# A Nanobody Meets Thioredoxin: Reading an Interface One Mutation at a Time

Our target is thioredoxin from Candidatus Berkelbacteria, and our binder is a nanobody, numbered sequentially along the chain shown.

Target sequence: MNENIELLDFYAEWCGPCQMMKPIIEELEKEIGDKVKITKVNVDENQNLASEYEVMSLPTFIIKKDKQIVDKISGEISKSELMKKLV

Starting nanobody: EVQLVESGGGLVQAGGFLRLSCELRGSTLDGYSVAWFRQAPGKEREFVAGMASGTKYSEFVKGRFTISRDNAKSTVYLQMSSLKPEDTAIYFCARFRKNGYMGYARAAEYWGRGTQVTVSS

The two are predicted to dock like this:
């Protein structure tokens, strides 16, 4: 109930599937942004961070609860499936 | 079996040009990220240029190199111009997983054997 939930969204400007996820992430932010911290990480500007999380493909979504990684999702994911992992 | 075959390397004078080819045998280009890396003696392999849904270039080759592809031939090209002695290296092509991040070498699934580029002053 009072968990600190974070979603890290690793993307790049040259990544077509990342662009397809953009409106989905925007909808999630509007619906649960007060309960889930959503951080968008451009891998070309943050290569060390992408390496730290072992990002191998894009998009990659990392879900953290109380600063612990609880899920890593590679590729496109539906809004409903992603919502289930955040609530 | 996926094989990557580089060609087009050689010896050229500074200011010259070369076109490298990377033919993917046993694979299409569809959805895969493909990138060129290079390795000079005593240095780590470094990213040069890559192609996925869009293109990316390293800062040290910006404006001088152009990556392109021919989907029918499953081939990726690196057009190199205004070559400098600092560009001397073995050039490797690499294929990544579909939508693969091509910013670091360890993410590559397949490597070619490399083709030598030598730029004399």

Nothing here has been tested at the bench: the structures, the contacts and every effect on binding come from a model's predictions.

## CDR2 beside Trp14

We begin with a double variant, S53H with N99D. Ser53 sits in CDR2, where its side chain hydrogen-bonds to the backbone of the target's Trp14 and Gly16. Asn99 sits in CDR3, and its backbone hydrogen-bonds with the backbone of the target's Leu58. How does the pair fare? It is predicted to destabilize the complex, so the working design stays as it is. The model cannot place either new side chain reliably. Histidine is much bulkier than serine and aspartate adds a negative charge, but the pair cannot tell us which mutation does the harm.

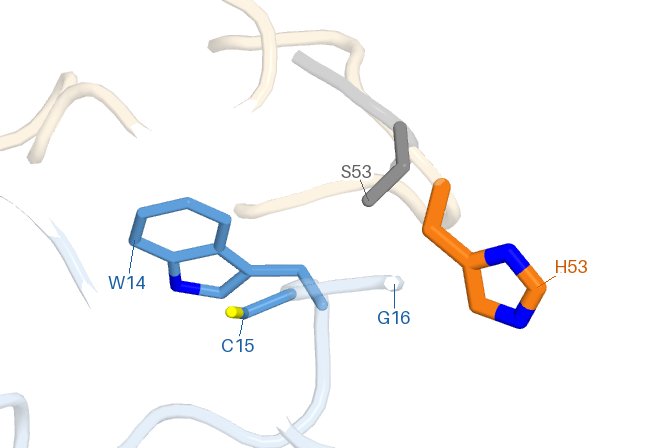
S53H beside the target's Trp14, Cys15 and Gly16, with the old side chain in gray, the new one in orange and the target's residues in blue. These views use one predicted model apiece and draw its polar contacts as dashes; some don't hold up in repeat predictions, and the text doesn't count them.

Next, K56N, also in CDR2. Lys56 lies against the target's Trp14 and Asp44, and forms a salt bridge with Asp44. This variant ranks lower in the predictions, and we keep the lysine. Asn56 has no dependable modelled position. A likely reason is charge: asparagine is neutral, so it cannot replace the salt bridge to an acidic residue.

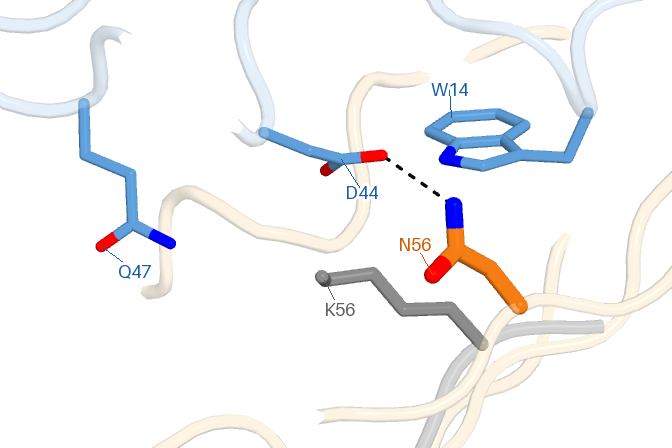
K56N near the target's Trp14, Asp44 and Gln47.

Back to position 53, this time with S53T alone. Remember what serine does here: its side chain hydrogen-bonds to the backbone of Trp14 and Gly16. The predicted effect is neutral, and the working design does not change. In the model, Thr53 rests against the target's Gly16, and the hydrogen bonds are no longer listed. Perhaps the contact from threonine's extra methyl group makes up for their loss.

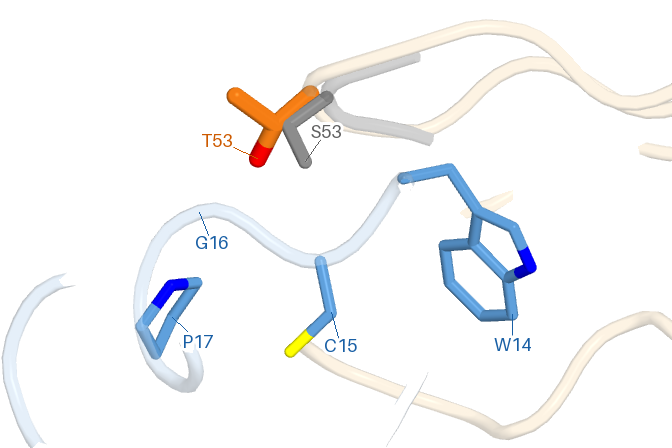
S53T near the target's Trp14, Cys15, Gly16 and Pro17.

One residue along is G54P. Gly54 has no side chain to offer, but its backbone hydrogen-bonds with the backbone of the target's Trp14. The proline variant is predicted to diminish binding, so glycine stays. Pro54 has no reliable pose. Proline's ring stiffens the backbone, which may suit this position poorly, since the backbone is what makes the contact.

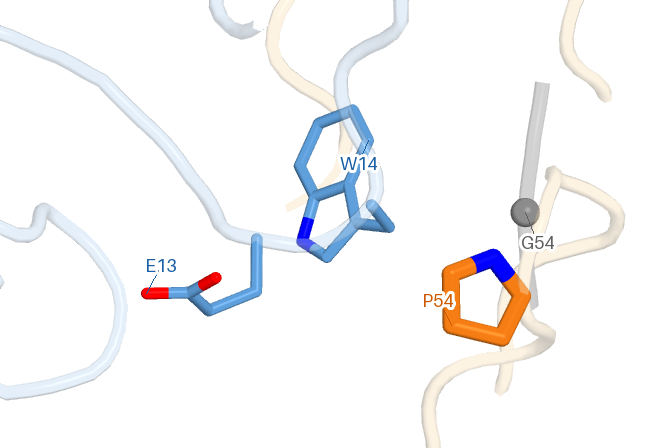
G54P near the target's Glu13 and Trp14.

## CDR3 over Ser51 and Met56, with CDR2 alongside

Now into CDR3, with Y104M. Tyr104 lies against the target's Ser51, and its side chain hydrogen-bonds to the backbone of Val55. The methionine variant is predicted to stabilize the complex, and Met104 enters the working design. The hydrogen bond to Val55 is gone, but Met104 touches both Ser51 and Met56, and the binder's Ala107 now touches Met56 too. Methionine is flexible and nonpolar, so it plausibly makes a good neighbor for another methionine.

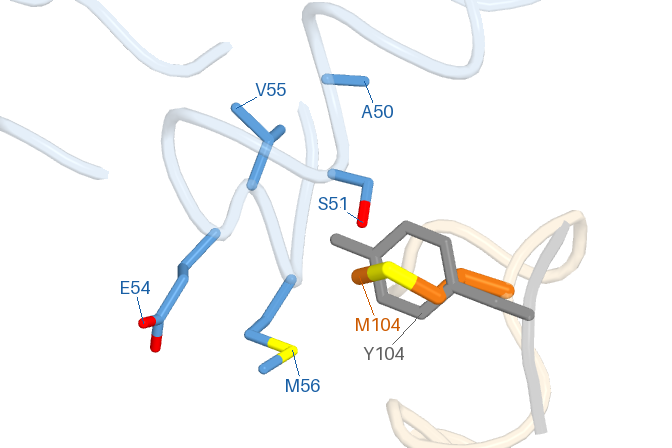
Y104M near the target's Ala50, Ser51, Glu54, Val55 and Met56.

With Met104 in place, a double variant combines K56R and N99G. Lys56 still holds its salt bridge to the target's Asp44 and its contact with Trp14, while Asn99 still pairs backbone to backbone with Leu58. The predicted effect is strongly negative, and both mutations are dropped. Neither new residue is placed with confidence. Arginine keeps the positive charge, so loss of charge cannot be the explanation here; glycine may loosen the loop, but the pair leaves the blame unassigned.

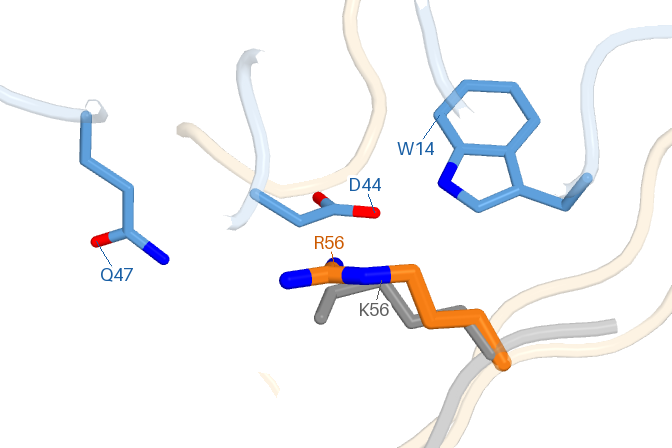
K56R, laid onto the earlier design's pose, near the target's Trp14, Asp44 and Gln47.

Another pair follows: S53D with Y101R. We know Ser53's hydrogen bonds. Tyr101, in CDR3, is busier: it lies against the target's Trp14, Val43 and Leu58, its side chain hydrogen-bonds to the backbone of Val43, and its backbone pairs with that of Met56. This variant ranks far lower in the predictions, and the working design is kept. Neither replacement has a trustworthy pose. Exchanging an aromatic ring for a charged chain beside nonpolar residues is a plausible cause, though S53D may contribute.

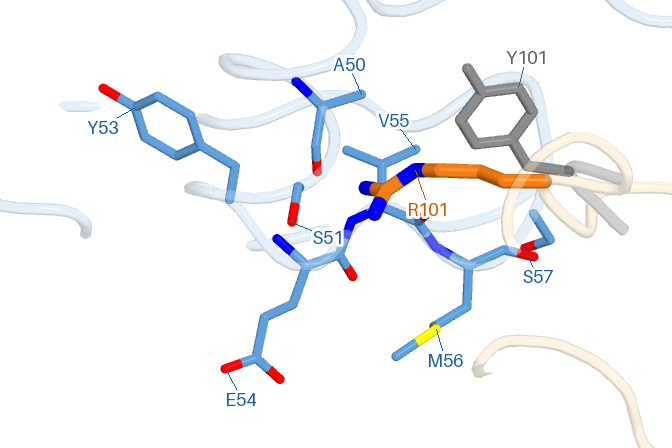
Y101R, laid onto the earlier design's pose, near the target's Ala50, Ser51, Tyr53, Glu54, Val55, Met56 and Ser57.

Return to CDR2 for A52F. Ala52 is small, and it sits directly against the target's Trp14. Would a large aromatic ring do more? The model says no: phenylalanine is predicted to destabilize the complex severely, and alanine remains. Phe52 has no settled position, perhaps because there is too little room for its ring.

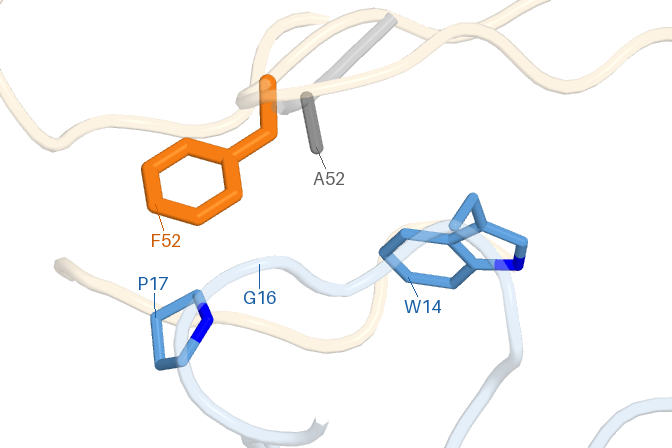
A52F near the target's Trp14, Gly16 and Pro17.

## CDR3 from Leu58 to Ser51

N99S tests Asn99 by itself. Its listed contact is the backbone hydrogen bond with the target's Leu58. Serine is predicted to diminish binding greatly, so asparagine is retained. Ser99 is not confidently placed. The contacts do not explain why the loss is so large, because serine has a backbone too; asparagine's side chain may matter to the loop's shape.

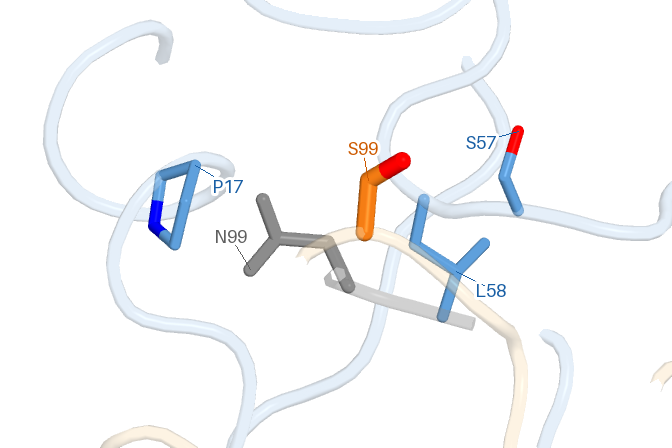
N99S near the target's Pro17, Ser57 and Leu58.

Further along CDR3 comes R106T. The side chain of Arg106 hydrogen-bonds to the backbone of the target's Ser51. The threonine variant ranks lower in the predictions, and arginine stays. Thr106 only grazes Met56, and Met104 loses its own contact with that residue. Threonine is much shorter, so it probably cannot reach as arginine does.

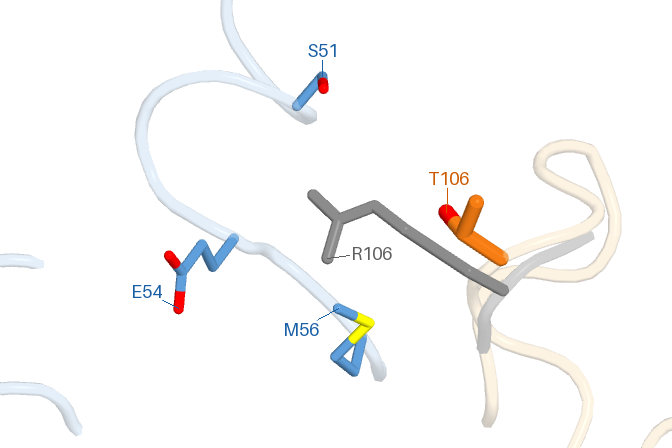
R106T near the target's Ser51, Glu54 and Met56.

## Trp14 and Asp44 from both loops

Here is a CDR2 pair, T55L with K56N. Thr55 makes only slight contact with the target's Trp14, whereas Lys56 has both its Trp14 contact and its salt bridge to Asp44. The predicted effect is strongly negative, and neither mutation is kept. Both new side chains lack a reliable pose. Losing the lysine's charge again offers a reason, since K56N alone was also unfavorable; what T55L adds is unclear.

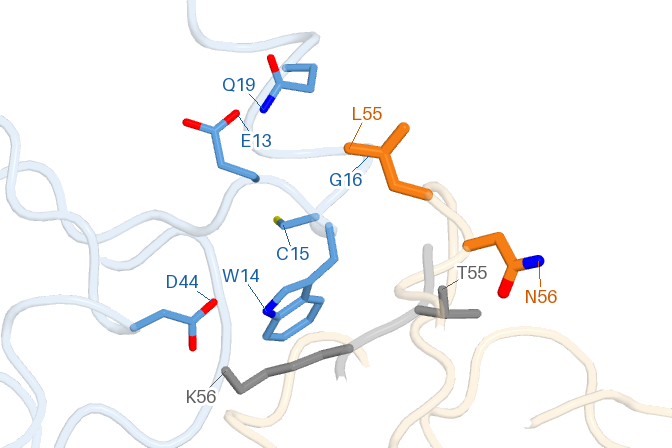
T55L and K56N, laid onto the earlier design's pose, near the target's Glu13, Trp14, Cys15, Gly16, Gln19 and Asp44.

The next variant joins the two loops: G54L in CDR2 with G103T in CDR3. Gly54 offers its backbone hydrogen bond to Trp14, and Gly103 has no steady contact with the target. Together they are predicted to boost binding, and both are carried forward. Leu54 keeps the backbone bond and lays its side chain on Trp14. Thr103 also touches Trp14 and hydrogen-bonds to Asp44, while Tyr101 gains contacts with Ala50, Val55 and Met56. There are costs: Ser53 loses its hydrogen bond to Trp14, Lys56 its contact with Asp44, and Arg106 its hydrogen bond to the Ser51 backbone. The new nonpolar contact on Trp14 probably helps, but the two mutations cannot be credited separately.

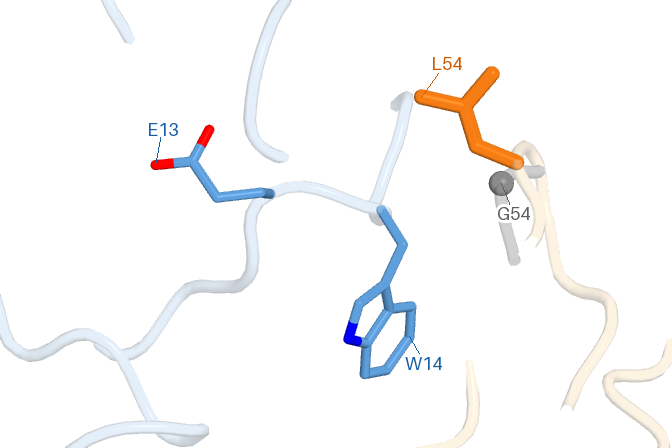
G54L near the target's Glu13 and Trp14.

## The CDR3 flank at Met56

A107I enlarges a small residue that touches the target's Met56. It is predicted to destabilize the complex, so alanine stays for now. Ile107 still touches Met56, so the listed contact does not explain the drop; the side chain may simply be too big.

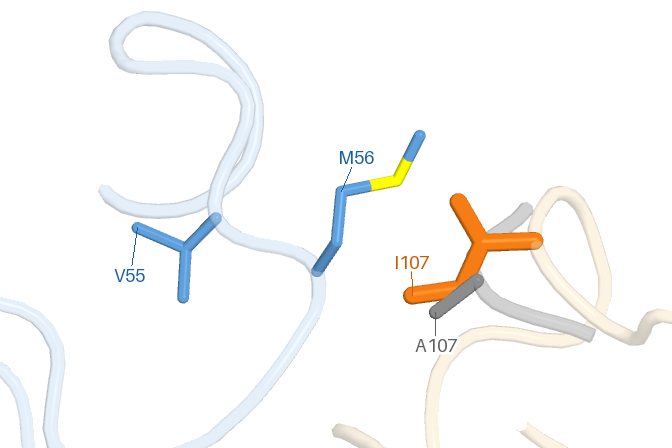
A107I near the target's Val55 and Met56.

At the other end of CDR3 is R97V. Arg97 lies against the target's Met56 and Ser57. The predicted effect is close to nil, and the working design keeps its arginine. Val97 barely reaches either residue, which suggests that arginine's contacts here add little.

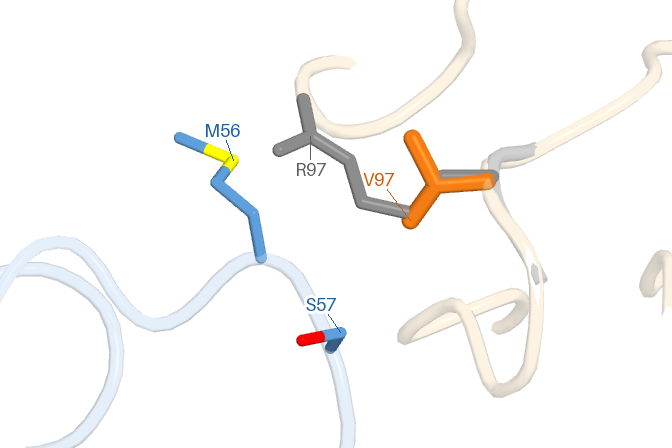
R97V near the target's Met56 and Ser57.

Position 107 comes up again with A107V, starting from the same alanine contact with Met56. This variant ranks higher in the predictions, and Val107 joins the working design. It maintains the Met56 contact, and Met104 now touches the target's Gln47. Valine is larger than alanine but smaller than isoleucine, so an intermediate size may fit best.

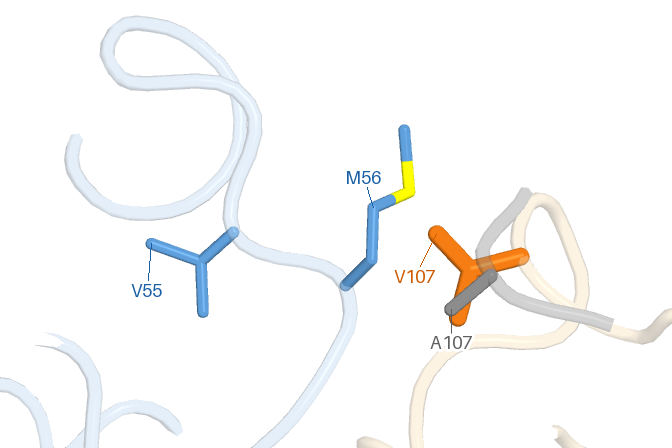
A107V near the target's Val55 and Met56.

Then R97S comes together with N99W. Arg97 touches Met56 and Ser57, and Asn99 supplies its backbone bond to Leu58. The pair is predicted to diminish binding drastically, and the working design stands. Neither new side chain is modelled with confidence. Tryptophan's bulk at 99 is a reasonable suspect, given how well the model tolerated R97V, but R97S was never tried alone.

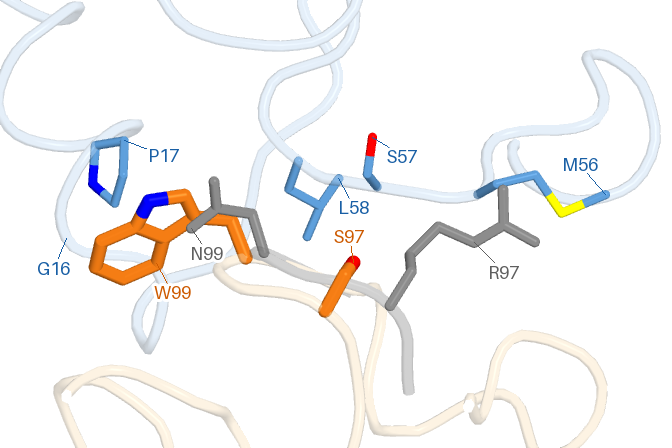
R97S and N99W near the target's Gly16, Pro17, Met56, Ser57 and Leu58.

The best design overall therefore carries Y104M, G54L, G103T and A107V. It is predicted to bind far better than the starting nanobody, although the model is only moderately confident in its interface.

Final nanobody: EVQLVESGGGLVQAGGFLRLSCELRGSTLDGYSVAWFRQAPGKEREFVAGMASLTKYSEFVKGRFTISRDNAKSTVYLQMSSLKPEDTAIYFCARFRKNGYMTMARVAEYWGRGTQVTVSS

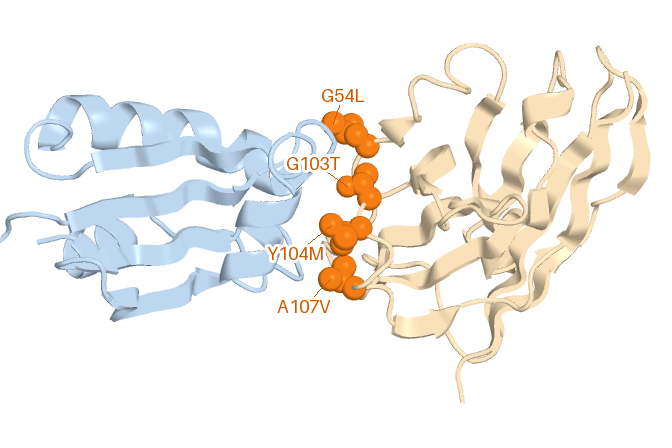
The whole final complex, with the target in pale blue, the binder in pale orange and the side chains that differ from the start as orange spheres.

## What this surface wants from a binder

The predictions favor covering the target's Trp14 with modest side chains from CDR2: a small residue at 52, not phenylalanine, and leucine rather than proline at 54, though leucine was tried only alongside G103T. Position 53 accepts serine or threonine. Lysine is the safest choice at 56, near Asp44; in the final model Thr103 makes the hydrogen bond to that acid.

In CDR3, keep Asn99, since every replacement tried there, alone or in a pair, is predicted to hurt. Keep Tyr101 among its nonpolar neighbors, remembering that its arginine swap came with another mutation. Near Met56 and Ser51, the predictions favor methionine at 104, a long, polar arginine at 106 and valine at 107, where isoleucine seems to go too far. Position 97 is more forgiving, at least of valine.